User: The target is the Wnt-binding FZ domain of human Frizzled-5. Its site combines helices with an adjoining loop.

Target: SKAPVCQEITVPMCRGIGYNLTHMPNQFNHDTQDEAGLEVHQFWPLVEIQCSPDLRFFLCSMYTPICLPDYHKPLPPCRSVCERAKAGCSPLMRQYGFAWPERMSCDRLPVLGRDAEVLCMDY

Starting antibody Fv: VH: QVQLVQSGAEVKKPGSSVKVSCKASGYTSTSFEISWVRQAPGQGLEYLGIIDIEDGDTNYNEKFKGRVTITADKSTSTAYMELSSLRSEDTAVYYCARDADGETLASLDLDVWGQGTMVTVSS VL: DVVMTQSPLSLPVTLGQPASISCRSSQSADNIFGKTKLYWFQQRPGQSPRRLIYEASNRASGVPDRFSGSGSGTDFTLKISRVEAEDVGVYYCMQFGNGQMTFGQGTKLEIK

In silico complex, binder last:
Amino acid sequence: SKAPVCQEITVPMCRGIGYNLTHMPNQFNHDTQDEAGLEVHQFWPLVEIQCSPDLRFFLCSMYTPICLPDYHKPLPPCRSVCERAKAGCSPLMRQYGFAWPERMSCDRLPVLGRDAEVLCMDY
Amino acid sequence: QVQLVQSGAEVKKPGSSVKVSCKASGYTSTSFEISWVRQAPGQGLEYLGIIDIEDGDTNYNEKFKGRVTITADKSTSTAYMELSSLRSEDTAVYYCARDADGETLASLDLDVWGQGTMVTVSS
Amino acid sequence: DVVMTQSPLSLPVTLGQPASISCRSSQSADNIFGKTKLYWFQQRPGQSPRRLIYEASNRASGVPDRFSGSGSGTDFTLKISRVEAEDVGVYYCMQFGNGQMTFGQGTKLEIK
Repeated sequence: SKAPVCQEITVPMCRGIGYNLTHMPNQFNHDTQDEAGLEVHQFWPLVEIQCSPDLRFFLCSMYTPICLPDYHKPLPPCRSVCERAKAGCSPLMRQYGFAWPERMSCDRLPVLGRDAEVLCMDY
Repeated sequence: QVQLVQSGAEVKKPGSSVKVSCKASGYTSTSFEISWVRQAPGQGLEYLGIIDIEDGDTNYNEKFKGRVTITADKSTSTAYMELSSLRSEDTAVYYCARDADGETLASLDLDVWGQGTMVTVSS
Repeated sequence: DVVMTQSPLSLPVTLGQPASISCRSSQSADNIFGKTKLYWFQQRPGQSPRRLIYEASNRASGVPDRFSGSGSGTDFTLKISRVEAEDVGVYYCMQFGNGQMTFGQGTKLEIK
């Protein structure tokens, strides 16, 4: 049988977010955490400004997805986490001439409790 | 294959309102922005405002003193621009436009433009 | 408020000769993400605007390499190395700053 190979999070922005293990590749097809880290680092100005208390967790849940050794299904962030991050940060992004990325569309993420067979993270 | 198709030309009396639609097609996501720009005959381009189709958040050019209202119908991927208290100076071609897609930090750079909607305000 | 000033406003050019259009902004187009939010558009007679240059110097897809953009901060230039008949139209610079898109007045390019 196959199980995901969990590895400790090494992306500096994503340490201390509430879980310590991730797996690659991620949904963006980054093969290594170094690759994921280079891309997610582009958001660092927004994380530093703290436009949303949910942004860092949201980004990290997408780029360094949680890895649970005994659970082999995807565990994405819930739509509500995305919506809170977007509500706080999208206006600032627009001020600088950027849109909320399509690959981070909140409508693509599961709603907590809508499908009993689909789990997602919401804190 | 991304296309923006606008509603047809309109002739309006001073003091009335006009509502122009912009239907987006060729998308796989509802996470994008639509900007509105107008052009009076023989004149330059003038920004009116922008809407995020996914969450309905807007930003407006303050010059229009609350006369412009931009809305969206996410289920049909359609944005609407309504301009009230029309004056002869509002005679113009009204364009919708959207950004290029697929980037980590998606730029608001008006890559795709609608065909334009002529609005004529005459007594 | 951002003010965008184009020069010249009218540009008659002999076919095959170079053309240069200047755009000056009252505020820097650079931002904290390291991007220059300055754009050039072409509008041929009777058509919708078409993006030529994004982020000051990058040609949009399908734009011939005779078009080039340069500049940083507040001063930007669009150059056409050899003007062709299809280049007739009005050229606009645009800056995205402070949540607003601001267009220059336009430069009308004509073949003399």

Model: Every structure and binding outcome here is computed, not measured. Numbering is sequential along each chain; binder residues carry VH or VL, and unlabelled residues are the target's. The template is the best design so far.

User: VH Ser29 grazes Glu102, VH Thr104 hydrogen-bonds to Glu39, and VL Lys37 to Gly97's backbone. Is VH Ser29Leu/Thr104Met/VL Lys37Thr a downgrade?

Model: Yes, a predicted downgrade. VH Met104 reaches Pro101 and Arg103, but both hydrogen bonds disappear, which may outweigh that packing.

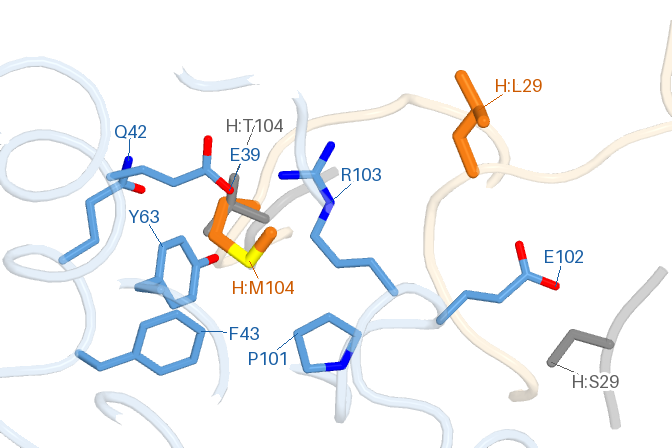
VH Thr104Met/Ser29Leu near Glu39, Phe43 and Glu102, with old side chains gray, new ones orange and target residues blue. Each close-up shows one of several predicted models, with close polar atoms joined by dashes; the discussion ignores those that don't recur across predictions.

User: VH Asp101 sits near like-charged Glu102, VL Ile32 against Tyr96, and VL Lys37 against Gly97. Is VH Asp101Thr/VL Ile32Leu/Lys37Pro stronger or weaker?

Model: Neither; it is modelled as equivalent. VL Leu32 adds Pro45, and reduced repulsion may offset the lost Gly97 bond.

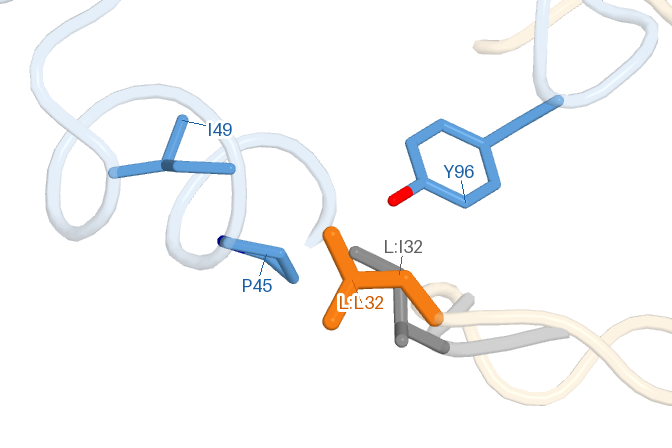
VL Ile32Leu near Pro45, Ile49 and Tyr96.

User: VH Glu33 and VH Ala106 touch Ala99, while VL Lys37 holds Gly97. Would VH Glu33Tyr/Ala106Pro/VL Lys37Met bind less well?

Model: No, it is predicted to bind better and becomes the template. VH Tyr33 hydrogen-bonds to Trp100's backbone, VH Pro106 adds Pro101, and VL Met37 lies against Gly97 and Phe98. Together they plausibly suit this largely nonpolar stretch.

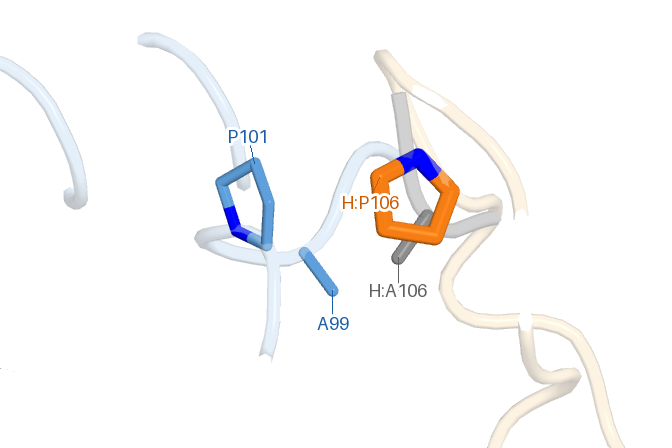
VH Ala106Pro beside Ala99 and Pro101.

User: VH Glu54 salt-bridges Lys86, VH Leu105 touches Phe43 and Phe98, and VL Gly97 grazes Gln95. Is VH Glu54Gln/Leu105Val/VL Gly97Ile a step down?

Model: Yes, in the predictions. VH Val105 keeps both aromatic contacts, but VH Gln54 trades the salt bridge for a hydrogen bond, a possible cost.

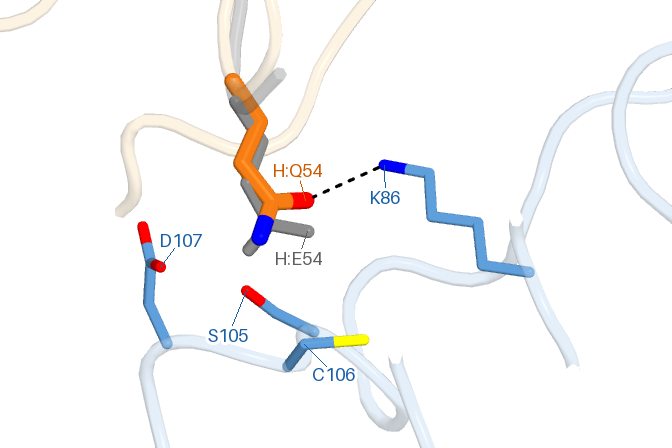
VH Glu54Gln near Lys86, Ser105 and Asp107.

User: VH Ser107 skims the loop, VH Leu108 rests on Arg94 and Gly97 through Ala99, and VL Asn31 bonds to Tyr96's backbone. Is VH Ser107Met/Leu108Ile/VL Asn31Ile stronger or weaker?

Model: Neither, as modelled. VH Ile108 preserves leucine's contacts, and VH Met107 gains Phe98, perhaps balancing the lost Tyr96 bond.

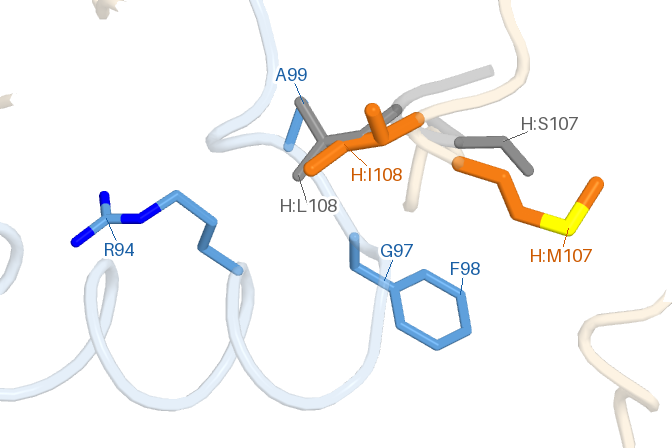
VH Leu108Ile/Ser107Met near Arg94 and Phe98.

User: VH Tyr33 bonds to Trp100, VH Asp101 neighbours Glu102, and VL Ile32 touches Tyr96. Would VH Tyr33Glu/Asp101Pro/VL Ile32Arg bind less well?

Model: No, predicted binding is similar. The Trp100 bond goes, but losing the repulsion and bonding VL Arg32 to Tyr96 may compensate.

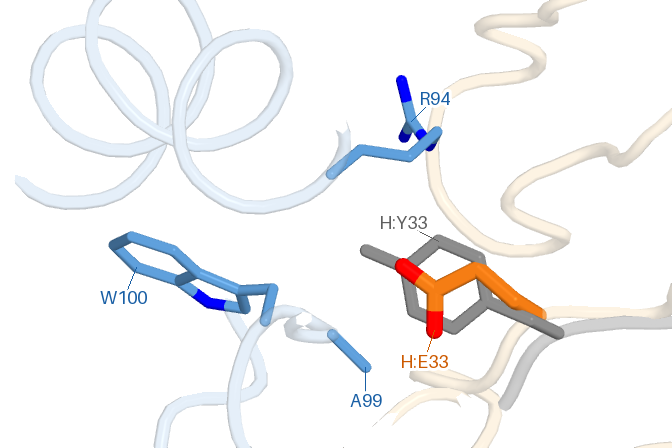
VH Tyr33Glu near Arg94, Ala99 and Trp100.

User: VH Ser31 touches Glu102, VH Thr104 bonds to Glu39, and VH Ser107 grazes Phe98. Is VH Ser31Asp/Thr104Leu/Ser107Tyr a downgrade?

Model: Yes, a large predicted one. VH Asp31 pairs with Lys86 while VH Asp52 loses that bridge, and the Glu39 and Trp100 bonds vanish. The bulkier residues still pack, but may shift the fit.

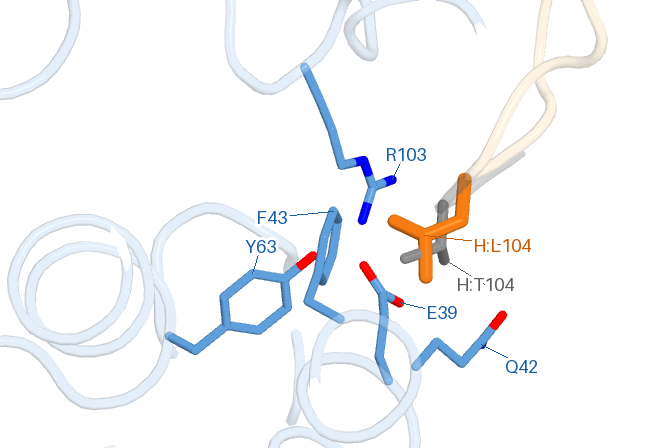
VH Thr104Leu near Glu39, Gln42 and Phe43.

User: VH Tyr33 holds Trp100, VH Asp101 faces Glu102, and VL Phe96 covers Gly97. Is VH Tyr33Glu/Asp101Pro/VL Phe96Val stronger or weaker?

Model: Probably weaker, the predictions suggest. VH Glu33 salt-bridges Arg94, perhaps too little to repay the lost Trp100 bond and looser Gly97 packing.

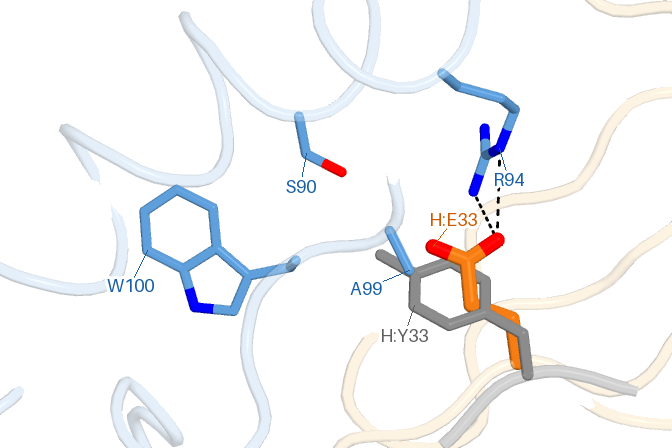
VH Tyr33Glu near Ser90, Arg94 and Trp100.

User: VH Leu108 lies along the loop, VL Ile32 meets Tyr96, and VL Phe33 contacts Pro45, Leu46, Tyr96 and Phe98. Would VH Leu108Tyr/VL Ile32Leu/Phe33Met bind less well?

Model: Yes, predicted binding is far poorer. No reliable arrangement emerges, so contacts cannot explain why.

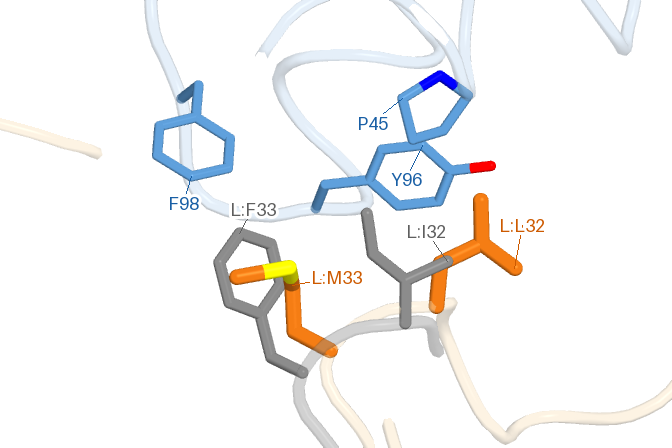
VL Phe33Met/Ile32Leu near Pro45, Tyr96 and Phe98, with the old binder overlaid on the new pose.

User: VH Phe32 lacks steady contacts, VH Tyr33 holds Trp100, and VL Met37 touches Gly97 and Phe98. Is VH Phe32Tyr/Tyr33Glu/VL Met37Pro a downgrade?

Model: Yes, as computed. VH Tyr32 adds no contact and VL Pro37 only brushes Tyr96, so the lost loop packing and Trp100 bond likely matter.

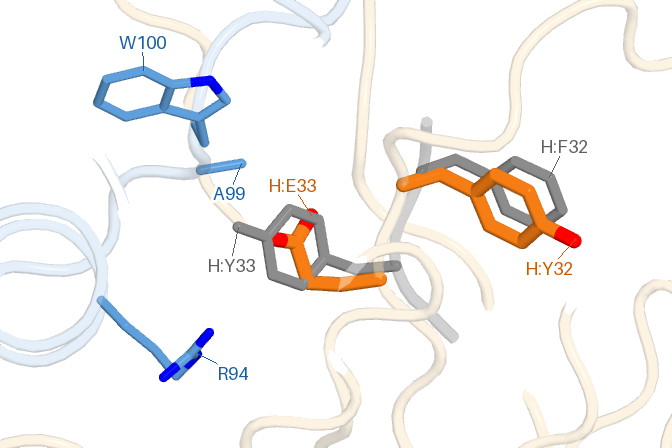
VH Tyr33Glu/Phe32Tyr with Arg94, Ala99 and Trp100.

User: VH Tyr27 has no steady partner, while VH Pro106 and VH Leu108 bond backbone to backbone with Ala99 and Gly97. Is VH Tyr27Gly/Pro106Ile/Leu108Tyr stronger or weaker?

Model: Far weaker, by prediction. VH Ile106 loses proline's Pro101 contact, and VH Tyr108 bonds to Arg94 but releases Gly97. Its ring may be too bulky here.

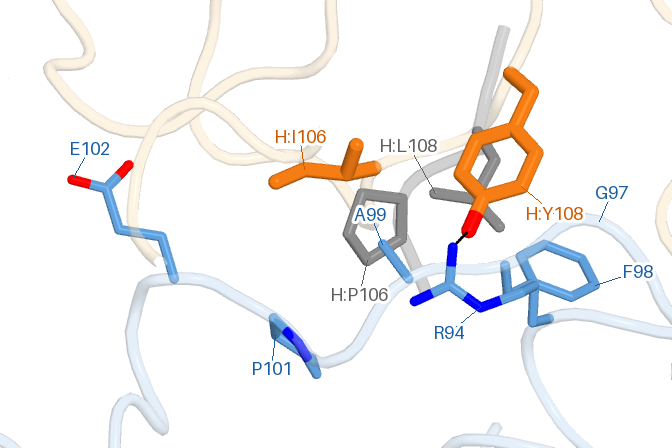
VH Leu108Tyr/Pro106Ile near Arg94, Gly97 and Pro101.

User: VH Pro106 touches Ala99 and Pro101, VL Lys35 meets Phe98, and VL Phe96 covers Gly97. Would VH Pro106Ala/VL Lys35Arg/Phe96Val bind less well?

Model: No, about as well in the model. VH Ala106 loses packing but keeps its backbone bond, and both VL contacts persist, which may suffice.

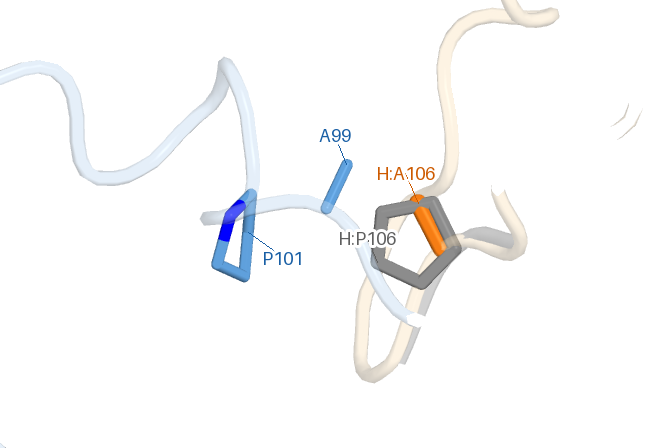
VH Pro106Ala beside Ala99 and Pro101.

User: VH Asp101 faces Glu102, VL Ile32 touches Tyr96, and VL Lys35 meets Phe98. Is VH Asp101Pro/VL Ile32Arg/Lys35Arg a downgrade?

Model: No, a predicted upgrade, and the new template. VL Arg32 spans Ile49 and Tyr96, VL Arg35 keeps Phe98, and VH Pro101 makes no steady contact. Less repulsion and arginine's broad packing surface may both help.

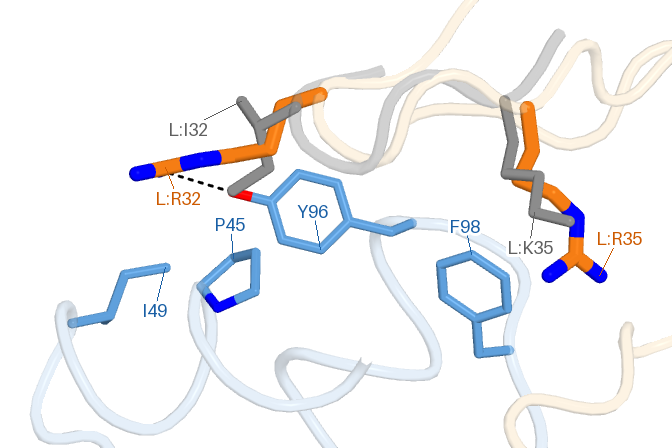
VL Ile32Arg/Lys35Arg near Ile49, Tyr96 and Phe98.

User: VH Thr30 bonds to Asp107, VL Asn31 to Tyr96's backbone, and VL Phe96 touches Arg94 and Gly97. Is VH Thr30Arg/VL Asn31Phe/Phe96Gln stronger or weaker?

Model: Much weaker, as modelled. VL Phe31 rests against Tyr96, but both bonds go and VL Gln96 scarcely reaches Gly97. The losses probably accumulate.

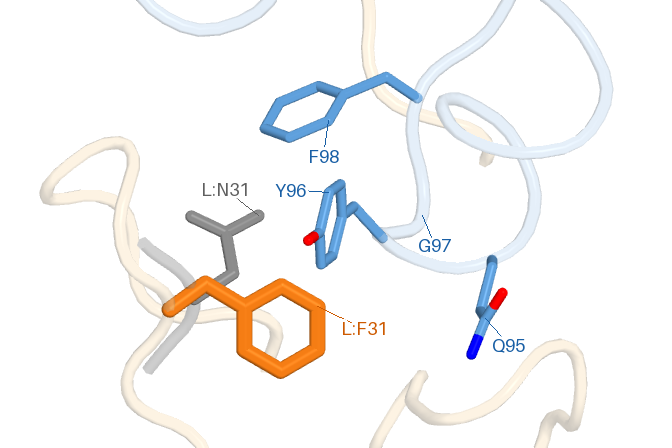
VL Asn31Phe near Tyr96 and Phe98.

User: VH Tyr33 holds Trp100, VL Arg32 touches Ile49 and Tyr96, and VL Met37 covers Gly97 and Phe98. Would VH Tyr33Glu/VL Arg32Ile/Met37Lys bind less well?

Model: Yes, that is the prediction. VH Glu33 bridges to Arg94 and VL Lys37 bonds to Gly97, but the Trp100 and Ile49 contacts go. Burying those two charges may also cost more than it returns.

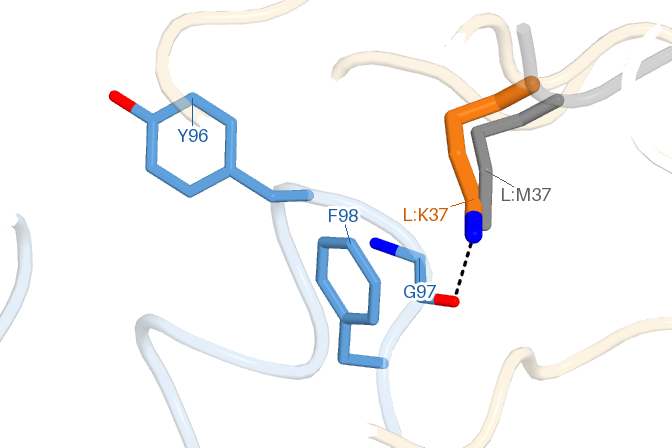
VL Met37Lys near Tyr96, Gly97 and Phe98.

User: VH Asn59 touches Arg94, VH Thr104 bonds to Glu39, and VH Leu105 meets Gln42, Phe43 and Phe98. Is VH Asn59Arg/Thr104Ala/Leu105Ile a downgrade?

Model: No, a predicted lateral move. VH Ile105 keeps those contacts, and VH Arg59 bonds to Gln95, perhaps offsetting its repulsion from Arg94 and VH Ala104's reduced contact.

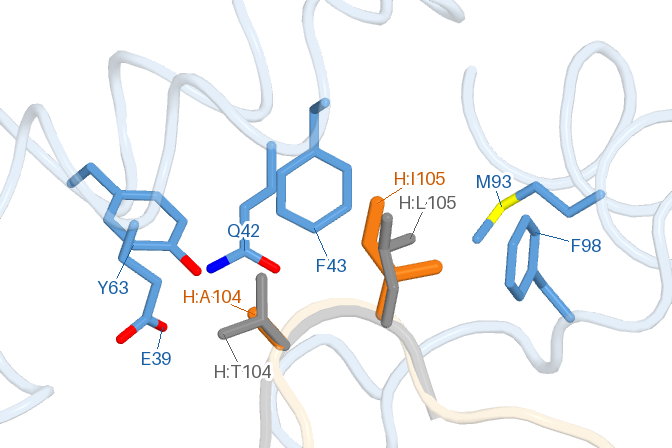
VH Thr104Ala/Leu105Ile near Glu39, Phe43 and Phe98.

User: VH Thr104 contacts Glu39, Gln42 and Phe43, while VL Met37 and VL Phe96 share Gly97. Is VH Thr104Arg/VL Met37Tyr/Phe96Leu stronger or weaker?

Model: It is expected to be far weaker. Crowding is conceivable, but the complex is too uncertain to read contacts from.

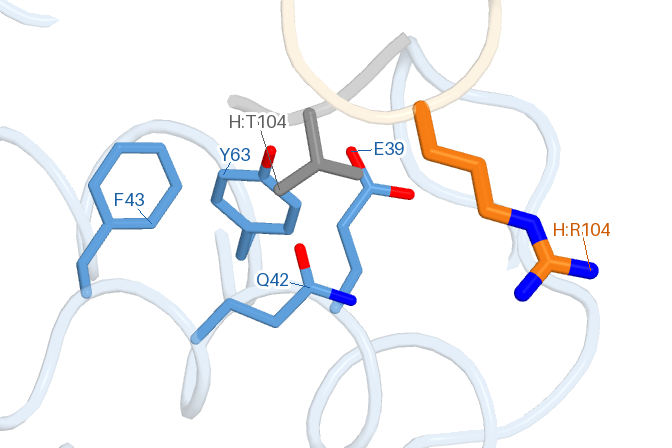
VH Thr104Arg with Glu39, Gln42 and Phe43.

User: VH Asp99 grazes Ala99, VH Glu103 skims Pro101 and Arg103, and VH Thr104 bonds to Glu39. Would VH Asp99Asn/Glu103Gly/Thr104Val bind less well?

Model: No, slightly better by prediction, so it becomes the template. VH Val104, shaped like threonine, keeps the packing without the bond. The other two stay peripheral, though shedding their charges may help near acidic Glu39 and Glu102.

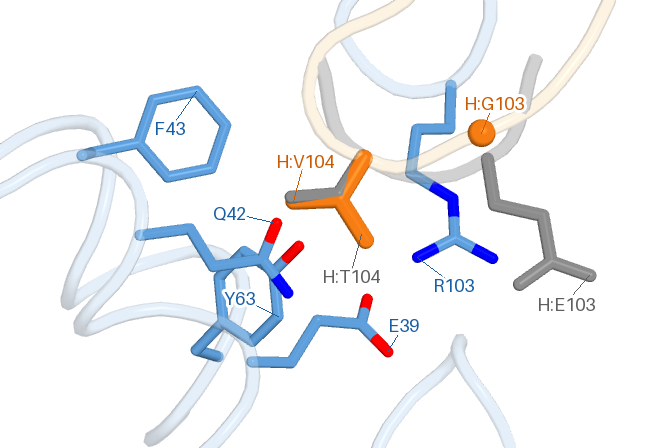
VH Thr104Val/Glu103Gly near Glu39, Phe43 and Arg103.

User: VH Tyr33 holds Trp100, VH Pro106 touches Ala99 and Pro101, and VL Phe96 meets Arg94 and Gly97. Is VH Tyr33Glu/Pro106Val/VL Phe96Val a downgrade?

Model: Yes, a computed downgrade. VH Glu33 gains an Arg94 salt bridge but loses Trp100, and both valines pack less, probably loosening the hold on the loop.

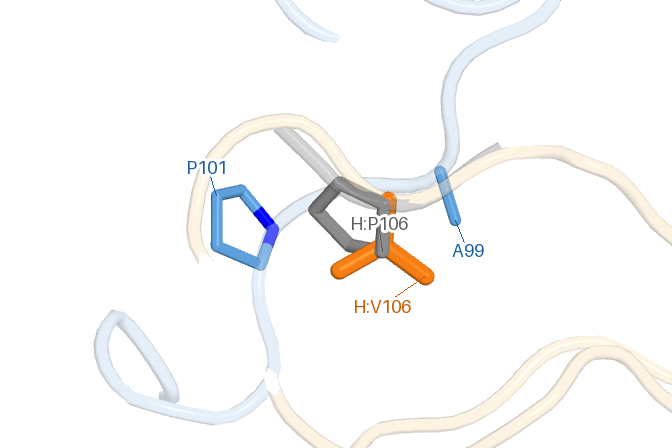
VH Pro106Val beside Ala99 and Pro101.

User: Which design is best overall?

Model: The template carrying VH Glu33Tyr/Asp99Asn/Asp101Pro/Glu103Gly/Thr104Val/Ala106Pro and VL Ile32Arg/Lys35Arg/Lys37Met. It is predicted to bind far better than the start, with a confidently modelled interface.

Final sequence: VH: QVQLVQSGAEVKKPGSSVKVSCKASGYTSTSFYISWVRQAPGQGLEYLGIIDIEDGDTNYNEKFKGRVTITADKSTSTAYMELSSLRSEDTAVYYCARNAPGGVLPSLDLDVWGQGTMVTVSS VL: DVVMTQSPLSLPVTLGQPASISCRSSQSADNRFGRTMLYWFQQRPGQSPRRLIYEASNRASGVPDRFSGSGSGTDFTLKISRVEAEDVGVYYCMQFGNGQMTFGQGTKLEIK

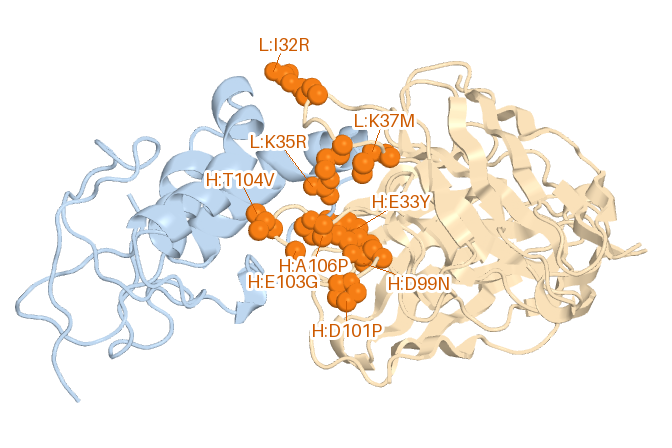
The final complex, with the target pale blue, the binder pale orange and changed side chains as orange spheres.

User: What does this target want from a binder?

Model: The predictions favor backbone hydrogen bonds along Gln95 through Trp100, surrounded by nonpolar packing. VH Tyr33, VH Pro106, VL Asn31 and leucine or isoleucine at VH 108 supply bonds, while VH Leu105, VL Phe33, VL Met37 and VL Phe96 pack around them. They also favor acids at VH 52, 54, 55 and 57 facing Lys86 and Arg94, neutral residues at VH 99, 101 and 103, arginines at VL 32 and 35, and a compact side chain at VH 104.

They disfavor bulky residues at VH 104, tyrosine at VH 108 and, usually, glutamate at VH 33. Because the mutations come in groups, each single-position preference remains an inference.